An arginine projecting from a helix marked one end of the binding site on the target, a DUF6894 domain-containing protein from Methylobacteriaceae. The site continued along the alanine-rich face of that helix and onto neighboring strands and a short acidic loop. The binder was a 123-residue nanobody, numbered here sequentially rather than by an antibody scheme. All structures and binding effects below were computed, and none was measured experimentally.

Target sequence: MLLYIDVVDGDTFTRDEDGLEFADLGEACAAAVALLPALARDAVQGPRRCAAMLREHERCIAAEIRDEAGAVLFRTRLRLDMEWPESGR

Starting nanobody: EVQLLESGGGEVQPGGSLRLSCAASGFTFSNSEASWYRQAPGKQREWVSVIDIDGKAYYAESVKGRFTISRDNAKNTLYLQMSSLRAEDTAVYYCAKLQREREGGENVFKNYWGQGTLVTVKP

A model of the two together, with the target as the first chain:
Amino acid sequence: MLLYIDVVDGDTFTRDEDGLEFADLGEACAAAVALLPALARDAVQGPRRCAAMLREHERCIAAEIRDEAGAVLFRTRLRLDMEWPESGR
Amino acid sequence: EVQLLESGGGEVQPGGSLRLSCAASGFTFSNSEASWYRQAPGKQREWVSVIDIDGKAYYAESVKGRFTISRDNAKNTLYLQMSSLRAEDTAVYYCAKLQREREGGENVFKNYWGQGTLVTVKP
Repeated sequence: MLLYIDVVDGDTFTRDEDGLEFADLGEACAAAVALLPALARDAVQGPRRCAAMLREHERCIAAEIRDEAGAVLFRTRLRLDMEWPESGR
Repeated sequence: EVQLLESGGGEVQPGGSLRLSCAASGFTFSNSEASWYRQAPGKQREWVSVIDIDGKAYYAESVKGRFTISRDNAKNTLYLQMSSLRAEDTAVYYCAKLQREREGGENVFKNYWGQGTLVTVKP
């Protein structure tokens, strides 16, 4: 079955234009879950990393599996909880 | 300029083993998931396996227990160890990745593929 993996990261959306062929939804779910750690690492690096650590205690990145009709069949989320453990307040 | 180059394919008897390699360049391999796909003659290309950046692996049911995906980040190389091979495993094997790119003001995923390596399991 032809399925598409889209990503939502805050106000940023990344659309899968080509899609990928899977035997079933379970295989597509595995592929979507495998994608998230790389995206999370990317989100906390570089100049945006500093801004994210100052403004946010939580970052959520979602992968969504969509069929050809546009229906979302599966959604998985990776949440990063961030804190300053020795805050002077 | 993502580039993927498969090697290690060949002819093998049923029950045999092969190890496929994929040399990756044009991106930071250690920061990317990577996948194997295969295409048998006259069939659609099908997903086989994926490995994430932490080395966690996922498999299609048809290969689970027989195939092992692995990676060597120091060599920018993805591997597929195939054992207990069957006639149904005869296919061209491709390594692949989803690459996020910006097109027309949008973020999109594009699939990048190698040229493939042929695995033939003869009766």

In the starting complex, binder S30, N31 and I53 met that arginine, R41. CDR2 lay against the target helix, framework residues Y37 and W113 covered target L20, and CDR3 paired its backbone with target strand residue R15. Each round compared a variant with the parent sequence, meaning the best design up to that point.

## Round 1: I53Y

Computationally, the binder carrying I53Y bound less well than the parent sequence. The CDR2 isoleucine had rested on target P37, A38 and R41. Tyrosine kept P37 and R41 but lost A38, suggesting that a flat ring fitted this helical surface less closely. New contacts elsewhere, including a salt bridge from binder K110 to target E17, did not compensate.

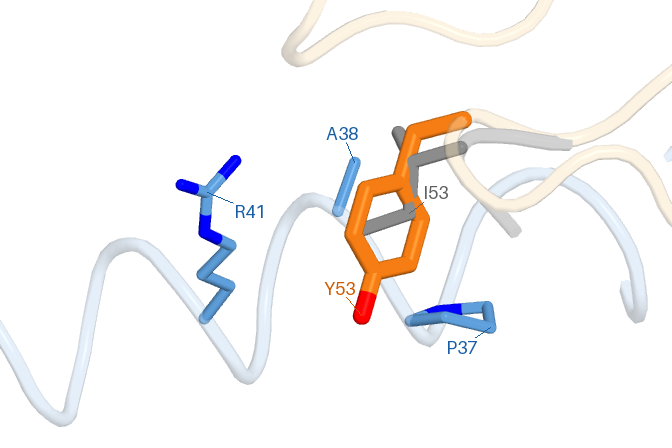
I53Y beside target P37, A38 and R41, with the old side chain in gray, the new one in orange and target residues in blue. These views use one predicted model apiece and draw its polar contacts as dashes; the text follows the consensus of the predictions, so the two can differ.

## Round 2: F109W

The model suggested that F109W left affinity far lower than before. In CDR3, phenylalanine had lain against target V7, T14 and L35 while its backbone hydrogen-bonded to that of R15. The tryptophan variant could not be placed reliably; its larger ring may not have fitted between strand and helix.

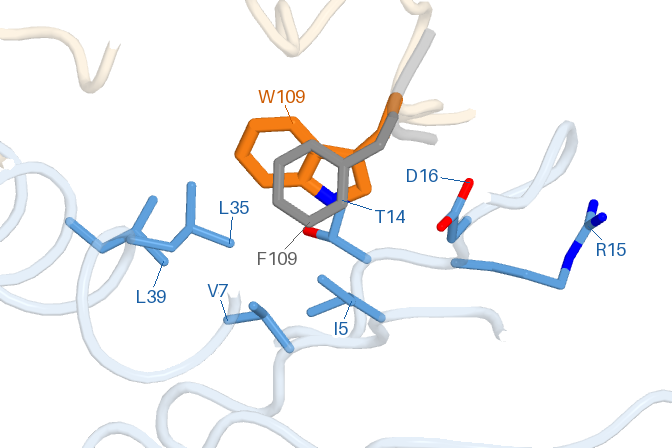
F109W laid onto the earlier design's pose, near target V7, T14, R15 and L35.

## Round 3: I53T

There was reason to expect that I53T made binding weaker. Threonine branches like isoleucine but is shorter and more polar, so it probably offered less nonpolar surface to target P37, A38 and R41. The modelled complex was too uncertain to confirm this.

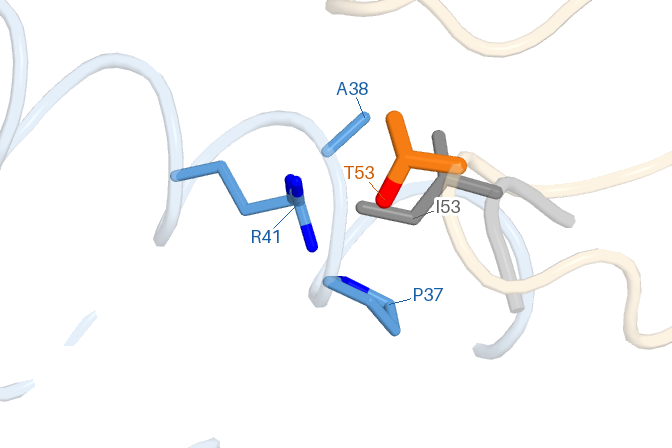
I53T with target P37, A38 and R41.

## Round 4: N111I

The N111I variant was predicted to be far less able to bind. The CDR3 asparagine had formed a backbone-mediated hydrogen bond with D18 in the target's acidic loop. Isoleucine may have been too bulky and nonpolar there, although no dependable structure emerged to show it.

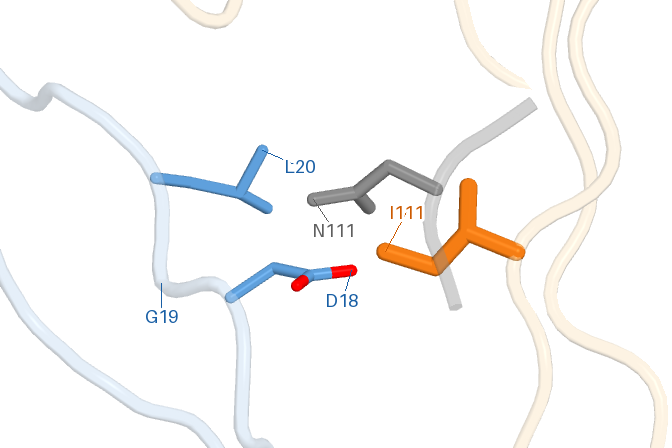
N111I with target D18, G19 and L20.

## Round 5: F109Q

With F109Q in the binder, affinity was expected to fall sharply. No trustworthy binding geometry was obtained. A polar amide was plausibly a poor substitute for a ring that had covered hydrophobic target residues V7 and L35. The starting design remained the parent sequence.

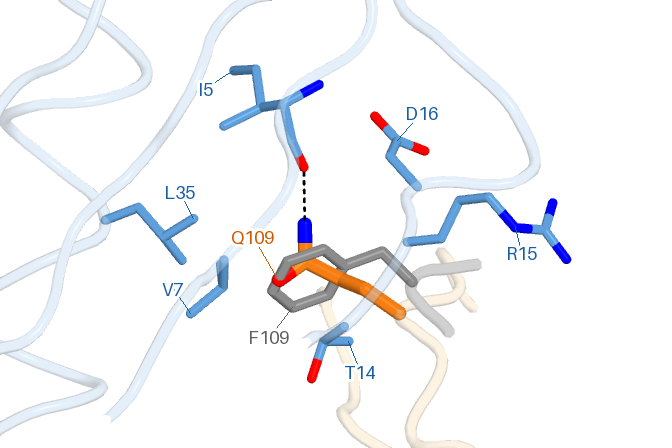
F109Q with target V7, T14, R15 and L35.

## Round 6: F109L

In the computation, the binder carrying F109L compared favorably with the parent sequence. Leucine preserved the backbone pairing with target R15 but contacted I5 and D16 in place of V7, T14 and L35. Elsewhere, binder D52 reached target P37, binder L98 reached L35, and binder R100 reached L39. A smaller, still hydrophobic side chain may have let the surrounding loops settle closer. F109L was carried forward.

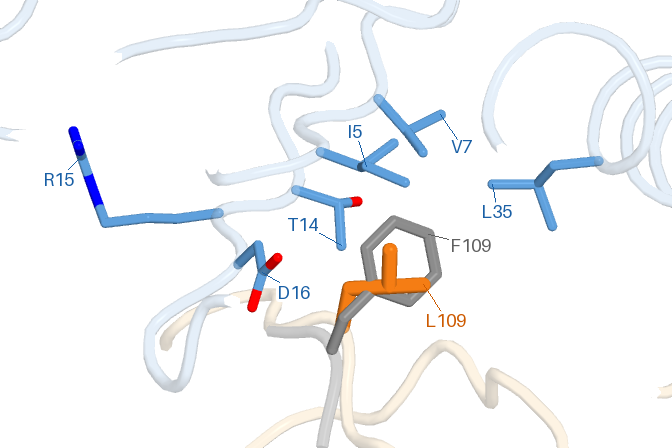
F109L with target I5, V7, T14, R15, D16 and L35.

## Round 7: V108Y

According to the model, V108Y lowered affinity. Valine had leaned on target E17, whereas tyrosine only grazed T14, R15 and E17, so the extra bulk in CDR3 apparently found no snug seat. Binder L109 gained contact with target T14, but binder D52 lost P37. Valine was retained.

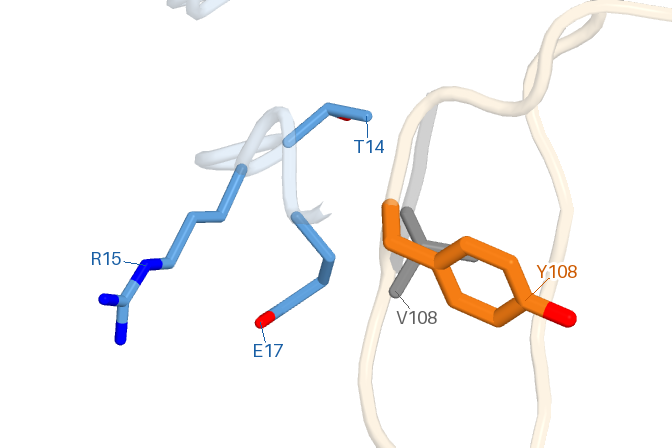
V108Y with target T14, R15 and E17.

## Round 8: L109K

L109K was expected to make binding much weaker. Leucine had contacted target I5 and D16, and the lysine variant had no well-defined bound arrangement. Despite the nearby aspartate, placing a charge against this largely nonpolar patch was probably costly.

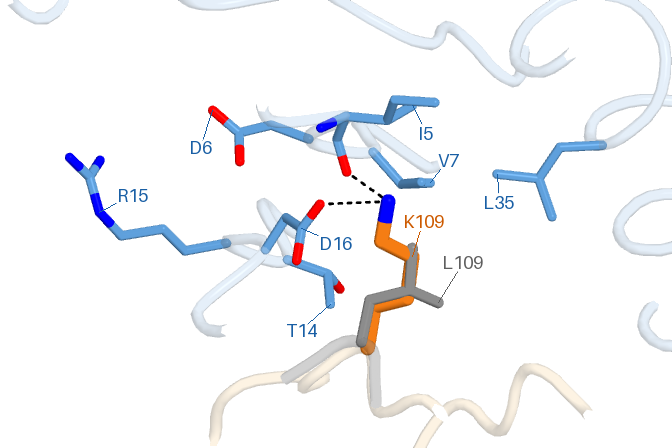
L109K with target I5, V7, D16 and L35.

## Round 9: N107D

The N107D variant was predicted to be about as able to bind as the parent sequence. Aspartate kept this CDR3 position's contact with target T14 and backbone pairing with R15, adding contact with T12 and a salt bridge to R48. Binder R100 also touched target R48. The cost of stripping water from the charges may have offset their attraction. The edit was not kept.

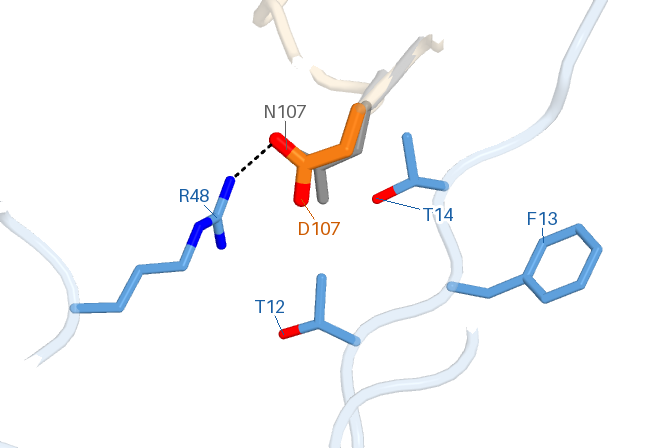
N107D with target T12, F13, T14 and R48.

## Round 10: S32Y

When the binder carried S32Y, its predicted affinity fell steeply. The small CDR1 serine had only brushed target A38. Tyrosine may have crowded the helix or distorted its own loop, but without a reliable structure the cause stayed unresolved.

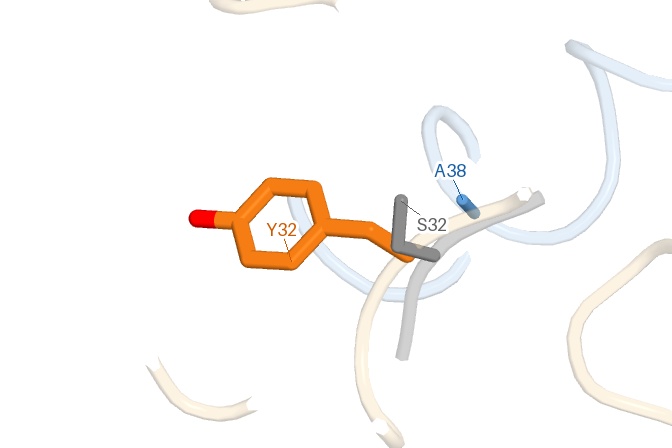
S32Y with target A38.

## Round 11: N111T

Computationally, the N111T binder bound better than the parent sequence. In that parent, which already carried F109L, asparagine made only glancing contact with target D18 and L20. Threonine settled against L20, plausibly through its methyl group. Its small size and hydroxyl may have suited the edge of the acidic loop better than isoleucine did, though isoleucine had been tried alongside F109. N111T was carried forward with F109L.

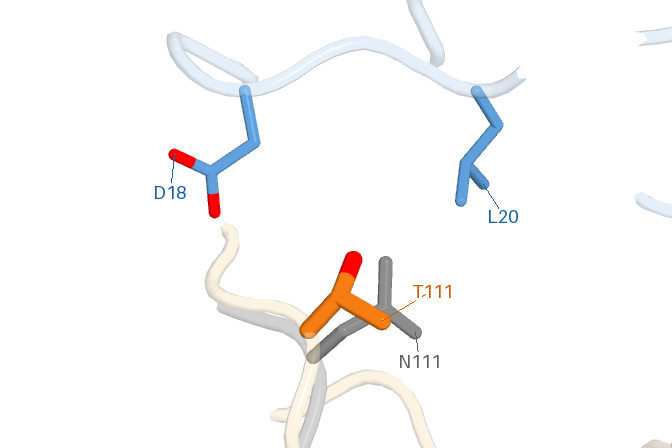
N111T with target D18 and L20.

## Round 12: L98Y

The model indicated that L98Y left affinity lower than before. This CDR3 leucine had touched target L35, and tyrosine extended to I5 and L20 as well. However, binder L109 lost target I5 and binder D52 lost P37. The ring seemed to win its contacts at the expense of other binder residues.

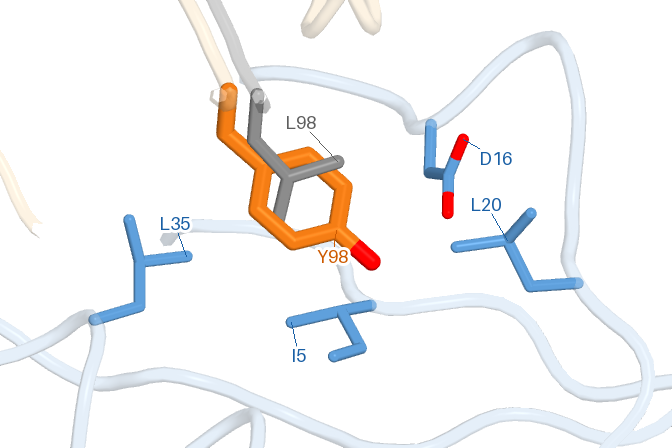
L98Y with target I5, D16, L20 and L35.

## Round 13: L109Y

There was reason to expect much weaker binding from L109Y. Tyrosine gave up target I5, D16 and the backbone pairing with R15, instead lying against V7, D9, T14 and L39 and hydrogen-bonding to D9 and T14. The whole binder shifted, gaining a backbone pairing between its R45 and target E21 but losing, among other contacts, the hydrogen bond from its S30 to target R41. Satisfying the hydroxyl may have pulled CDR3 out of register.

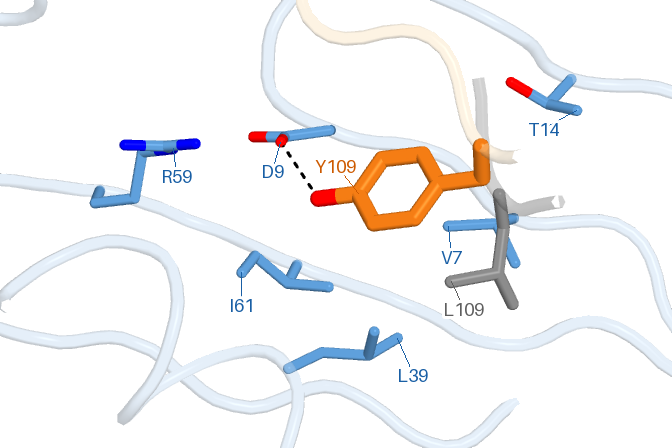
L109Y with the old binder laid onto the new pose, near target V7, D9, T14 and L39.

## Round 14: I53F

I53F was predicted to leave the nanobody less able to bind. Like tyrosine, phenylalanine held target P37 and R41 but lost A38, which implicated ring shape more than the hydroxyl. Binder S30 also lost its hydrogen bond to target R41, and binder D52 lost P37. Gains elsewhere, including a hydrogen bond from binder N31 to target Q45, were not enough.

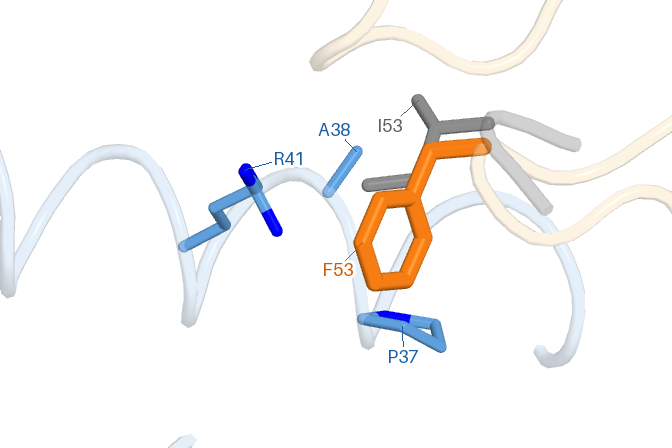
I53F with target P37, A38 and R41.

## Round 15: L109H

With L109H in place, affinity was expected to drop greatly. Histidine traded leucine's contacts for target V7, D9 and T14, hydrogen-bonding to D9 and T14. The binder again moved, and the backbone pairing with target R15 disappeared, as did the bond from binder S30 to target R41. The resemblance to L109Y suggested that a polar ring here encouraged a less favorable docking arrangement.

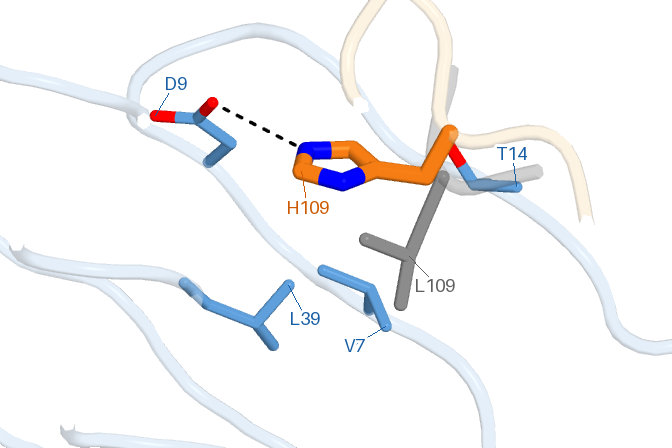
L109H with the old binder laid onto the new pose, near target V7, D9, T14 and L39.

## Round 16: D52Y

In the computation, the binder carrying D52Y bound far less well than the parent sequence. The short CDR2 aspartate had sat against target A34 and P37. The variant yielded no credible complex, perhaps because so close an approach to the helix left no room for a ring.

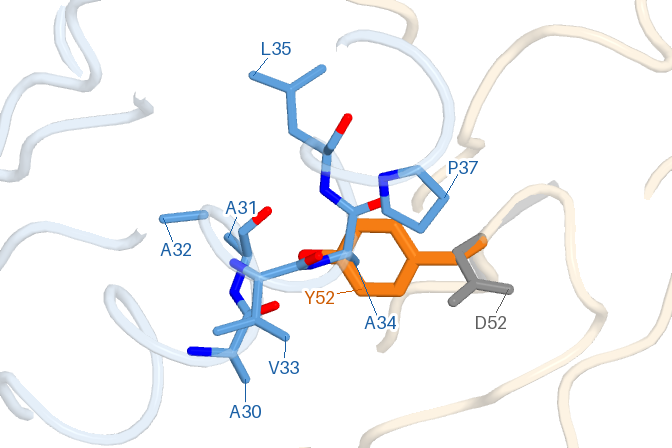
D52Y laid onto the earlier design's pose, near target A30, V33, A34 and P37.

## Round 17: I53D

The model suggested that I53D reduced affinity. Aspartate formed a salt bridge with target R41 but surrendered isoleucine's packing against P37, A38 and R41. Binder S30 and N31 both lost their hydrogen bonds to that arginine, and binder D52 lost target P37. Charge pairing was apparently worth less than the fit it replaced, and isoleucine stayed.

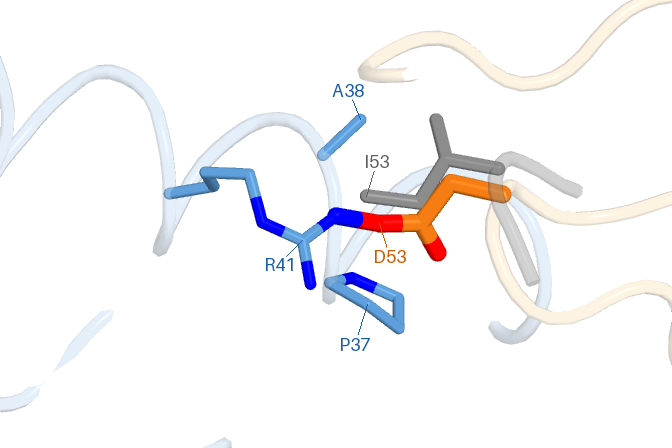
I53D with target P37, A38 and R41.

## The resulting design

The best design in the series was F109L/N111T, which was predicted to bind far better than the starting nanobody and had a confidently modelled interface.

Final sequence: EVQLLESGGGEVQPGGSLRLSCAASGFTFSNSEASWYRQAPGKQREWVSVIDIDGKAYYAESVKGRFTISRDNAKNTLYLQMSSLRAEDTAVYYCAKLQREREGGENVLKTYWGQGTLVTVKP

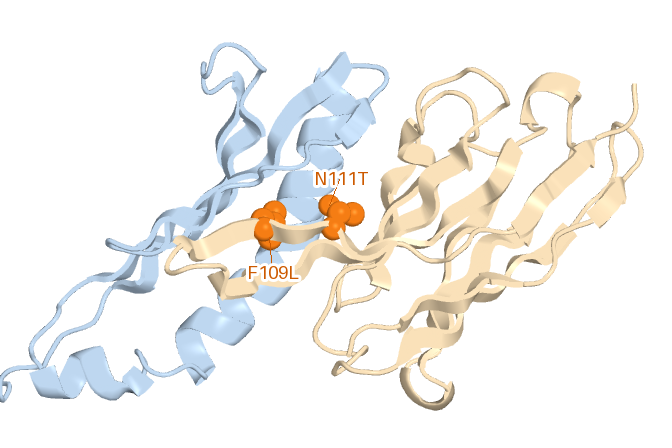
The whole final complex, with the target in pale blue, the binder in pale orange and the side chains changed by F109L/N111T as orange spheres.

Along the target's strands, the predictions favored a CDR3 that paired its backbone with target R15 through binder positions 107 and 109. Leucine suited position 109 best, ahead of phenylalanine, while tryptophan and polar or charged residues fared far worse. Position 107 accepted asparagine or aspartate. Threonine was preferred at 111, where it joined binder Y37 and W113 around target L20.

Along the helix, the predictions favored isoleucine at binder position 53, covering target P37, A38 and R41, with binder S30 and N31 hydrogen-bonding to the arginine. Aromatic, smaller polar and acidic replacements at 53 all ranked lower. Binder W47, V50 and Y58 covered the helix's alanines but were not varied. Tyrosine was disfavored at binder positions 98 and 108, and strongly so at 32 and 52. Overall, the predictions favored compact side chains that preserved close packing and backbone pairing over added bulk or an added salt bridge.